# A minibinder against an S26 family signal peptidase

The starting design is a 68-residue minibinder that lays its second helix across an S26 family signal peptidase and pairs a short strand with the target's backbone. All structures and binding effects described here are computed, and none has been measured.

Target sequence: MILIIIASITIYGGIWPPASVVESESMQHSSEWQFGVINTGDIVLLKKVNDPVKNIITYVVGREIDYRTYGEYGQVILYNAPDGEVIIHRAMFYLSWNNGTPVISGYHNQSWMKVTDNYVIIYNCSYNGRNLYVNLQNLRGQDGFITVGDHNLATSPFFIAKYDAYVAADQNIFGYPPVKPDKVVAVAYGQIPWLGLIKLNIMRIYGEWPYYNEVPRYAYDYLFATLFVIFVIPYISYYSYKKIKR

Starting binder sequence: MVKLTEELMEELLNRFDNATDDDDENEKALKKKLKKLEKSLKYLKKNFKGDDDLEIDDDTLDFLKFFV

Folding the sequences together gives this model.
């Protein structure tokens, strides 16, 4: 039964492994563990996307068609960053260039978005009502997705007073290039709660998980309760039944 | 909020350059957060000239001054 489920998920996703453990808080919407949002220690399922430019629903496209995943418009992607990190963040928009002029897929002068030659502002696009400022000046001539961690926007310490907007895009605060389609590993879907904390704590022993302070409140409590139900309750019930039976 | 002038960014980055390596082994989570902030400051300094009204929140600035 378990092997059939894994095979079905792998066939549907078209990718191996069909899941990834979430290592950081960058997609959280709360300090407490929250169902329906990506939390540190969750396992997300992965679906490979052919032709990512066409088939990924960005925040900009998603806001127009009222399409939401993980508590906000658009889809969350898994991508390979140039520094070797594998990142799970929201695709905000696809950026391309026509003779030095930025082209943003799905933009048609919506009232909640401003596009200039040098920057993009998306209004009211975080779970706490913040505006996003994306600087384009060092991205000129580079095609790709602009990506944001939902929590990184909501908690960004970097503010542009002139525009009442925060700097949080990976391409602005981490210096990554726009995410090219061939660097997109998958679109995230689903959620297996807190069980990834087992793998992460093993990784911590080897010094491979620096985000151990970013686990949301109650996630460990839920993990231990899950383990207790799975492993301890059946053992107690079996020995209690055996003693009663004589 | 504090205005994040080019002078303030240079001061903070100079503090990172002068920080000792012996604190790299104490807390991996703290070191990772500090490295991310240093990287963001470098990129912001490069891309955000003094005409953008760029600001940093007080708590993050205090954090940087305490640990760097």
């Amino acid at each position: 039964m378990i092997l059939i489920i894994i095979a079905s998920i792998t066939i549907y996703g078209g990718i191996w492994p069909p899941a990834s453990v979430v290592e950081s808080e960058s997609m959280q919407h709360s300090s407490e563990w929250q169902f329906g949002v990506i939390n540190t220690g969750d396992i997300v399922l992965l679906k490979k996307v052919n032709d990512p430019v066409k088939n990924i629903i960005t925040y900009v496209v998603g806001r127009e068609i009222d399409y939401r995943t993980y508590g906000e418009y658009g889809q969350v992607i898994l991508y390979n960053a140039p520094d070797g990190e594998v990142i799970i963040h929201r695709a905000m928009f696809y950026l391309s260039w026509n003779n030095g002029t930025p082209v943003i897929s799905g933009y048609h002068n919506q009232s909640w978005m401003k596009v200039t030659d040098n920057y993009v502002i998306i209004y009211n696009c975080s779970y706490n009502g913040r505006n996003l400022y994306v600087n384009l000046q060092n991205l000129r001539g580079q095609d790709g997705f602009i990506t944001v961690g939902d929590h990184n926007l909501a908690t960004s310490p970097f503010f542009i007073a002139k525009y009442d907007a925060y700097v949080a895009a990976d391409q602005n605060i981490f210096g990554y290039p726009p995410v090219k389609p061939d660097k997109v590993v998958a679109v995230a879907y689903g959620q297996i709660p807190w069980l990834g904390l087992i793998k992460l704590n093993i990784m911590r022993i080897y010094g491979e998980w620096p985000y151990y302070n970013e686990v949301p409140r109650y996630a460990y409590d839920y993990l231990f309760a899950t383990l207790f139900v799975i492993f301890v309750i059946p053992y107690i019930s079996y020995y209690s039944y055996k003693k009663i039976k004589r | 909020m504090v205005k994040l002038t080019e002078e303030l960014m240079e001061e903070l980055l100079n503090r990172f350059d002068n920080a000792t390596d012996d604190d790299d082994e104490n807390e991996k989570a703290l070191k990772k957060k500090l490295k991310k902030l240093e990287k963001s400051l470098k990129y912001l300094k490069k891309n955000f000239k003094g005409d953008d009204d760029l600001e940093i929140d007080d708590d993050t600035l205090d954090f940087l001054k305490f640990f760097v």

Below, positions up to 68 belong to the binder and all higher numbers to the target. Helix 2 stretches from the target's P210–N213 loop, past I173 and F174, to N138. Binder residues 53, 55 and 57 form backbone hydrogen bonds with A161, F159 and P157, while L4, S40, L44 and I56 gather around F158. Each mutant is made from the working design, the best one so far, and compared with it.

## The face of helix 2

In A29P/Y43A, the original alanine rests on the target's Y212 and N213, and the tyrosine lies against Q171, N172 and G175, hydrogen-bonding to the Q171 backbone. The result is a large predicted gain, and this mutant becomes the working design. P29 keeps the alanine's partners, A43 touches I173, and K39 gains a hydrogen bond to Y176. Removing the bulky ring may let the helix settle better, or proline may stiffen its beginning; the two effects cannot be separated.

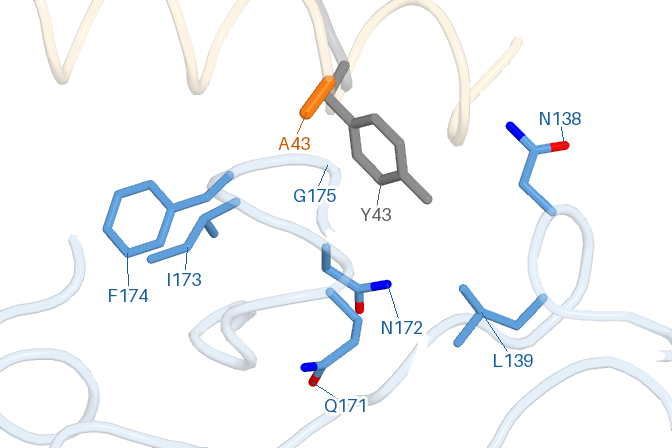
Y43A beside Q171, N172, I173 and G175, with the old side chain gray, the new one orange and target residues blue. Dashes in these pictures mark polar contacts in a single prediction; only those that persist from model to model count as bonds in the text.

P29L/K32H replaces that proline and a lysine that lies on P210 and Y211 and forms a salt bridge with E85. The mutant is predicted to bind more weakly and is set aside. L29 keeps N213 but loses Y212, H32 lacks the salt bridge, and K36 leaves Y211. A looser fit against this loop is a plausible cause.

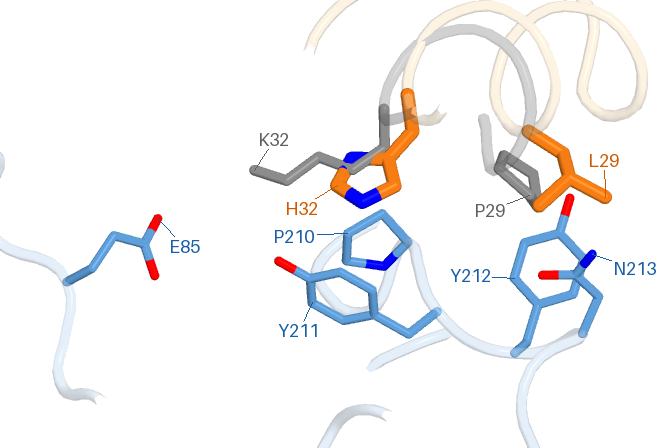
K32H and P29L with target residues E85 and P210–N213.

S40V/K46L alters a serine that touches F158 and I173 and hydrogen-bonds to the I173 backbone, plus a lysine whose backbone bonds to N138. It too is predicted to weaken binding. V40 adds contact with F174 and L46 rests on N138, but both hydrogen bonds disappear, as does the distant K32 salt bridge. Valine has no polar group to offer the target's backbone, which may outweigh its extra packing.

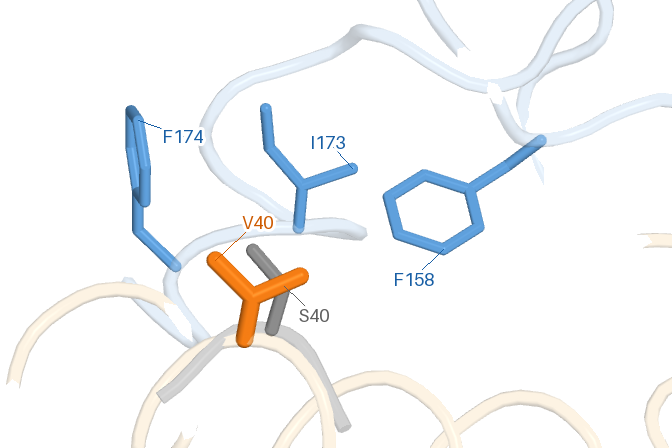
S40V with target residues F158, I173 and F174.

## The strand and its neighbors

L44I/F48H/I56N changes two residues that press on F158 and a phenylalanine nestled among Y133, N135, I160 and V167. A large predicted loss follows, and the binder can no longer be placed reliably. Histidine and asparagine bring polar groups to largely hydrophobic surfaces, and isoleucine suits a helix less well than leucine. Any of these could contribute.

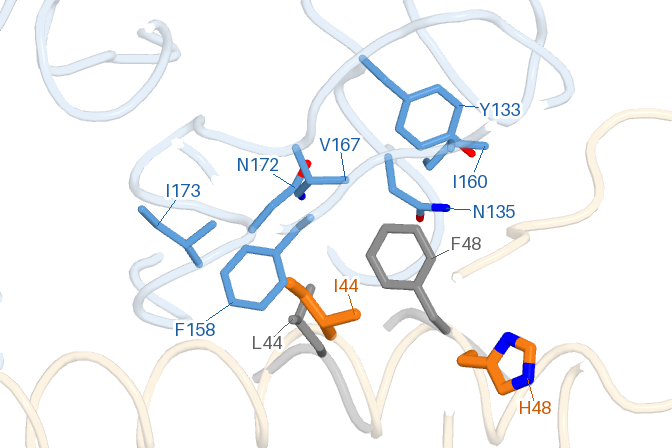
F48H and L44I near target residues Y133, N135, F158, I160 and V167.

In D52M/L54V, the aspartate only grazes N135, Q137 and I160, while the leucine sits on I160. Predicted binding is essentially unchanged, so neither mutation is kept. M52 finds no lasting partner, and V54 touches both F158 and I160. A smaller hydrophobic side chain apparently serves at position 54.

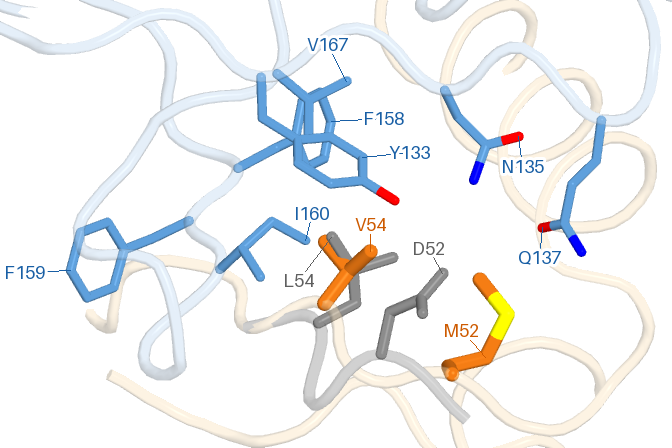
L54V and D52M near target residues N135, Q137, F158 and I160.

K32A/E55Y/D57S removes the lysine paired with E85 and two acidic residues that lie on F159 and P157 and bond to their backbones. The combination is predicted to stabilize the complex and becomes the working design. A32 still touches P210 and Y211, both backbone bonds survive, Y55 now rests on A161, and D53 gains a hydrogen bond to the K162 backbone. Tyrosine favors strands, and uncharged side chains may suit this nonpolar edge, though no single mutation can be credited. The E85 salt bridge appears dispensable, so its absence is a doubtful explanation for the earlier losses.

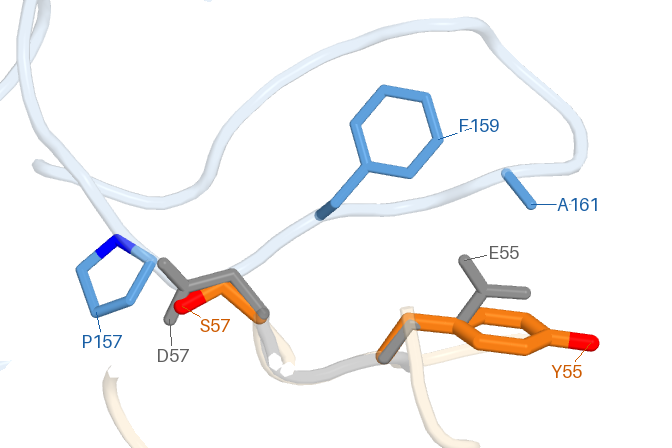
E55Y and D57S with target residues P157, F159 and A161.

## Around F158 and F174

L4N/K39E/I56Q replaces two hydrophobic neighbors of F158 and a lysine that pairs with D83, touches F174 and hydrogen-bonds to Y176. It is predicted to destabilize the complex severely, leaving no dependable binding geometry. Glutamate could be repelled by D83, while the two amides would make poor partners for the F158 ring. Both mutants with a polar residue at 56 fare badly, though each carries other changes.

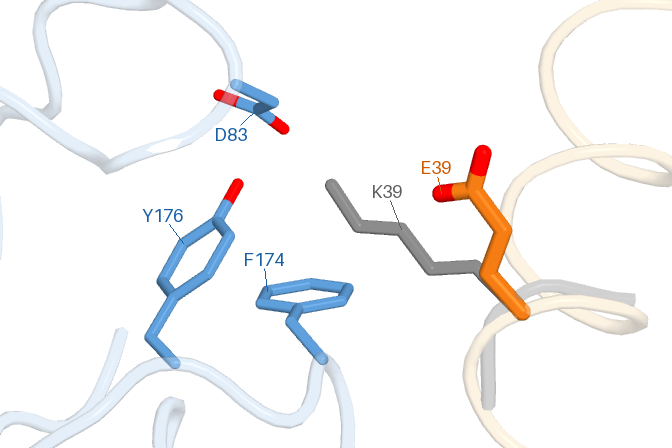
K39E with target residues D83, F174 and Y176.

K39I/S40N changes the same lysine along with the serine bonded to the I173 backbone. Predicted affinity stays about level, and the working design stands. I39 keeps F174 but gives up D83 and Y176, suggesting that this salt bridge is also optional. N40 preserves the backbone hydrogen bond that valine could not make, which supports a role for a small donor here.

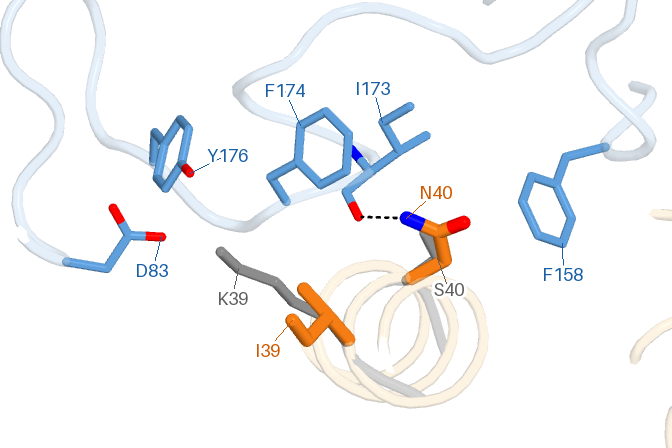
S40N and K39I with target residues D83, F158, I173, F174 and Y176.

## The ends of helix 2 and the binder's N-terminus

In N47S/K49H, the asparagine hydrogen-bonds to N138 and, through its backbone, to N135; the lysine merely brushes Q137. There is no appreciable predicted change, and neither mutation is adopted. S47 retains only the backbone bond, and H49 remains peripheral. The link to N138 seems to add little.

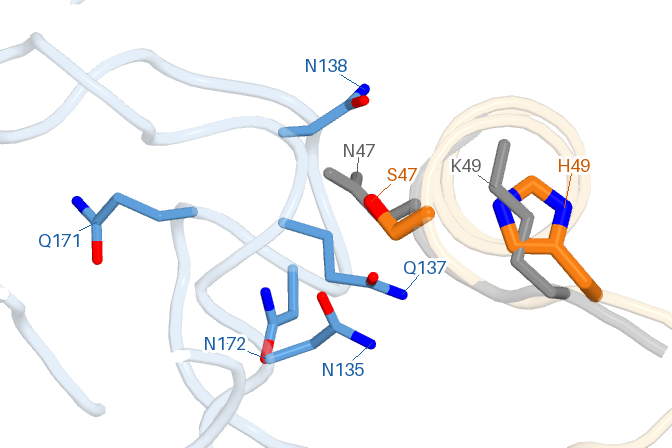
N47S and K49H near target residues N135, Q137 and N138.

K28G/D52N removes a lysine that touches P210 and hydrogen-bonds to the G207 backbone, and neutralizes the loosely placed aspartate. The mutant is predicted to bind about as well and is not retained. G28 and N52 only skim the target. The lysine's bond probably gains little over the bonds it could make with water.

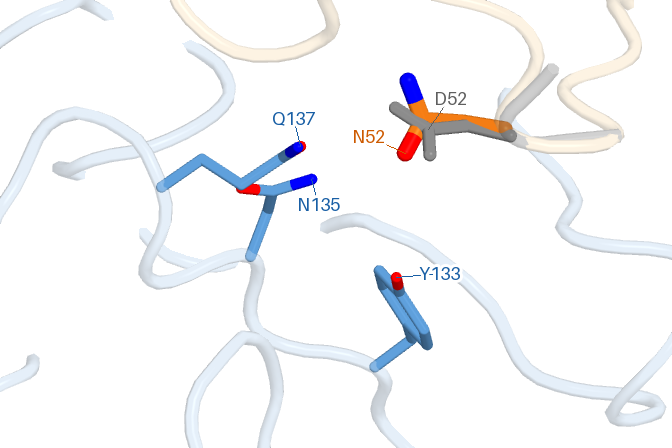
D52N with target residues Y133, N135 and Q137.

L4E/P29A alters the leucine on F158 and the proline on Y212 and N213. The predicted loss is large, with no credible placement of the binder. Because the starting design sat on the target with alanine at 29, suspicion falls mainly on the charge introduced beside F158. Undoing the proline may also matter.

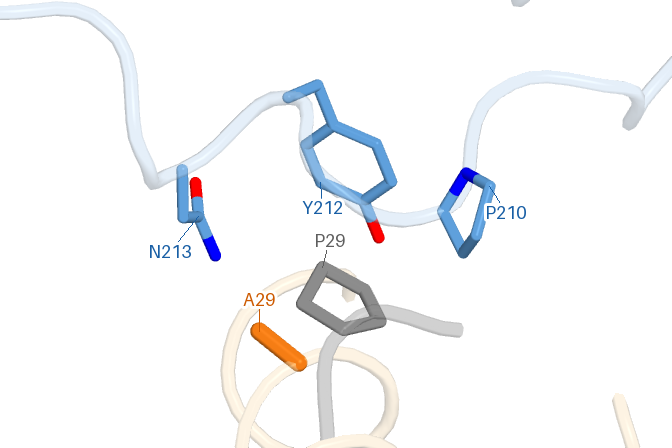
P29A with target residues P210, Y212 and N213.

K28L/K36L/N47H changes the lysine at G207 and P210, another on Y211, and the asparagine at N138. Predicted binding holds steady, and the working design is unchanged. L28 lies on G207 and P210, L36 shifts to F174, and H47 touches N138 and L139 and bonds to the Q171 backbone. These new contacts may simply balance those given up.

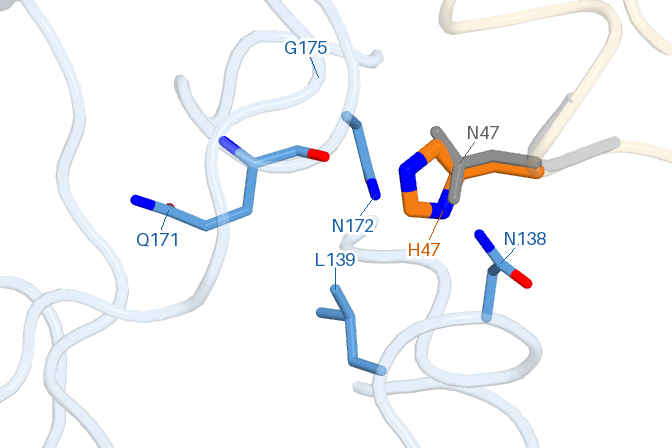
N47H near target residues N138, L139 and Q171.

N26S/D52N involves two loop residues at the fringe, one just reaching Y212 and the other near N135, Q137 and I160. The predicted effect is neutral, and both mutations are dropped. The replacements make equally faint contact, which probably explains the indifference.

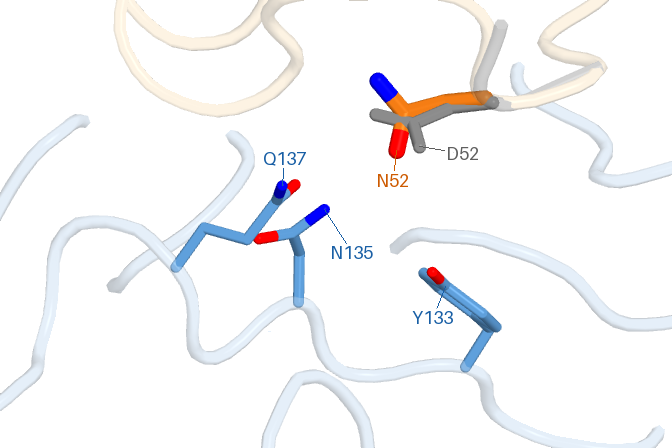
D52N beside target residues Y133, N135 and Q137.

M1K/N47G replaces the methionine on F159 and strips away the side chain bonded to N138. Again the prediction hardly moves, and nothing is carried forward. K1 still lies on F159, presumably through its aliphatic stem, and G47 keeps the backbone bond to N135. Position 47 appears to need no particular side chain.

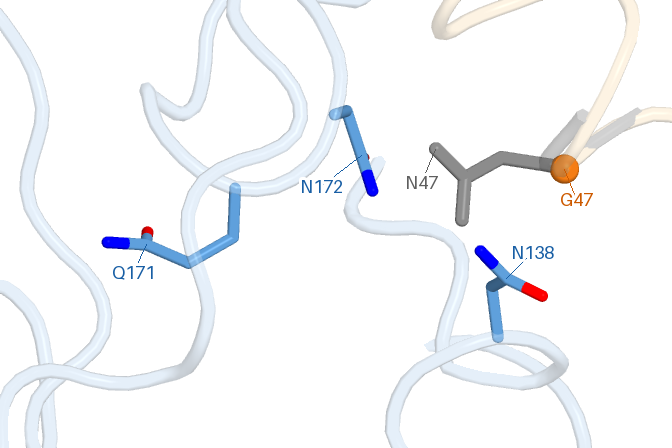
N47G with target residues N138, Q171 and N172.

## From the middle of helix 2 to the strand

F48Y/K49N/L54I changes the phenylalanine among Y133, N135, I160, V167 and N172, the lysine near Q137, and the leucine on I160. Predicted affinity is about the same, so the working design remains. Y48 loses steady contact with the target and D53 loses its backbone bond to A161. However, N49 hydrogen-bonds to Q137, D52 forms a salt bridge with K162, and I54 stays on I160. The loop seems to trade one set of contacts for another.

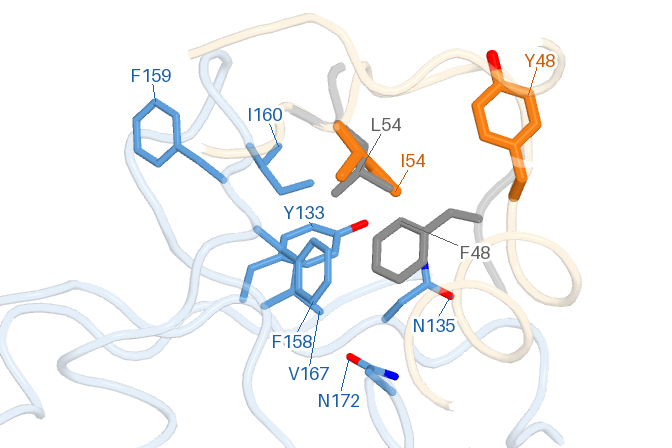
F48Y and L54I near target residues Y133, N135, I160, V167 and N172.

L4A/K28R/A43P alters the leucine on F158, the lysine bonded to G207, and the alanine against I173 and F174. This mutant is predicted to bind far more weakly and is discarded. A4 makes no consistent contact, R28 only grazes the target, and P43 touches F174 and G175 but leaves I173. Lost packing at F158 and a proline distorting the helix are both likely causes, more so than position 28, which accepts glycine and leucine.

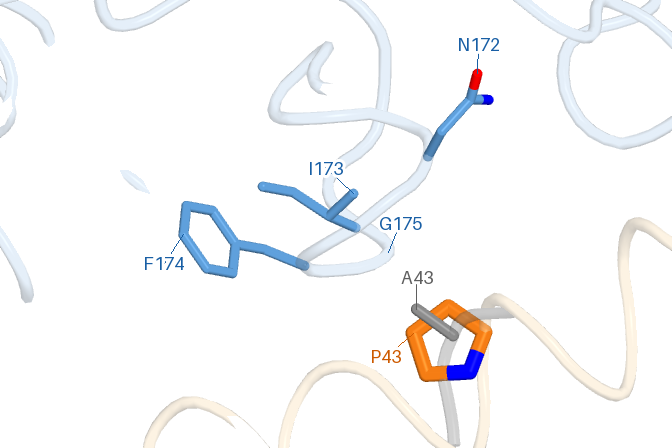
A43P with target residues N172, I173, F174 and G175.

## What the target wants

The best design overall is A29P/K32A/Y43A/E55Y/D57S, with a confidently modelled interface and a large predicted gain over the start.

Final binder sequence: MVKLTEELMEELLNRFDNATDDDDENEKPLKAKLKKLEKSLKALKKNFKGDDDLYISDDTLDFLKFFV

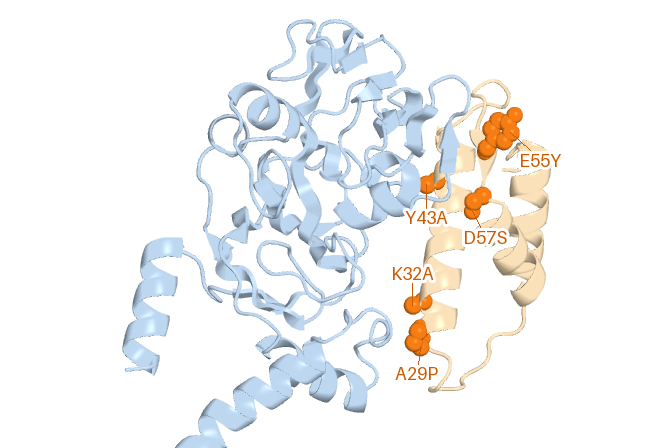
The whole final complex, with the target pale blue, the binder pale orange and side chains that differ from the start as orange spheres.

The predictions favor hydrophobic side chains around the target's F158, supplied by the binder's L4, L44 and I56. Every mutant altering one of these shows a large predicted loss, although none is changed alone. Next to this cluster, they favor a strand paired with the P157–A161 backbone, carrying an aliphatic residue at 54 and, in the best combination, tyrosine at 55 and serine at 57. F48 fills a neighboring hydrophobic patch, though other loop contacts may compensate for it.

Along helix 2, the favored pattern is proline at 29 against Y212, alanine at 32 and 43, and a small hydrogen-bond donor at 40 for the I173 backbone. Positions 1, 26, 28, 36, 47, 49 and 52 appear permissive, and neither the D83 nor the E85 salt bridge seems required. The predictions argue against polar or charged replacements at 4 and 56, shrinking L4, a purely nonpolar residue at 40, an acid facing D83, and proline within the helix at 43.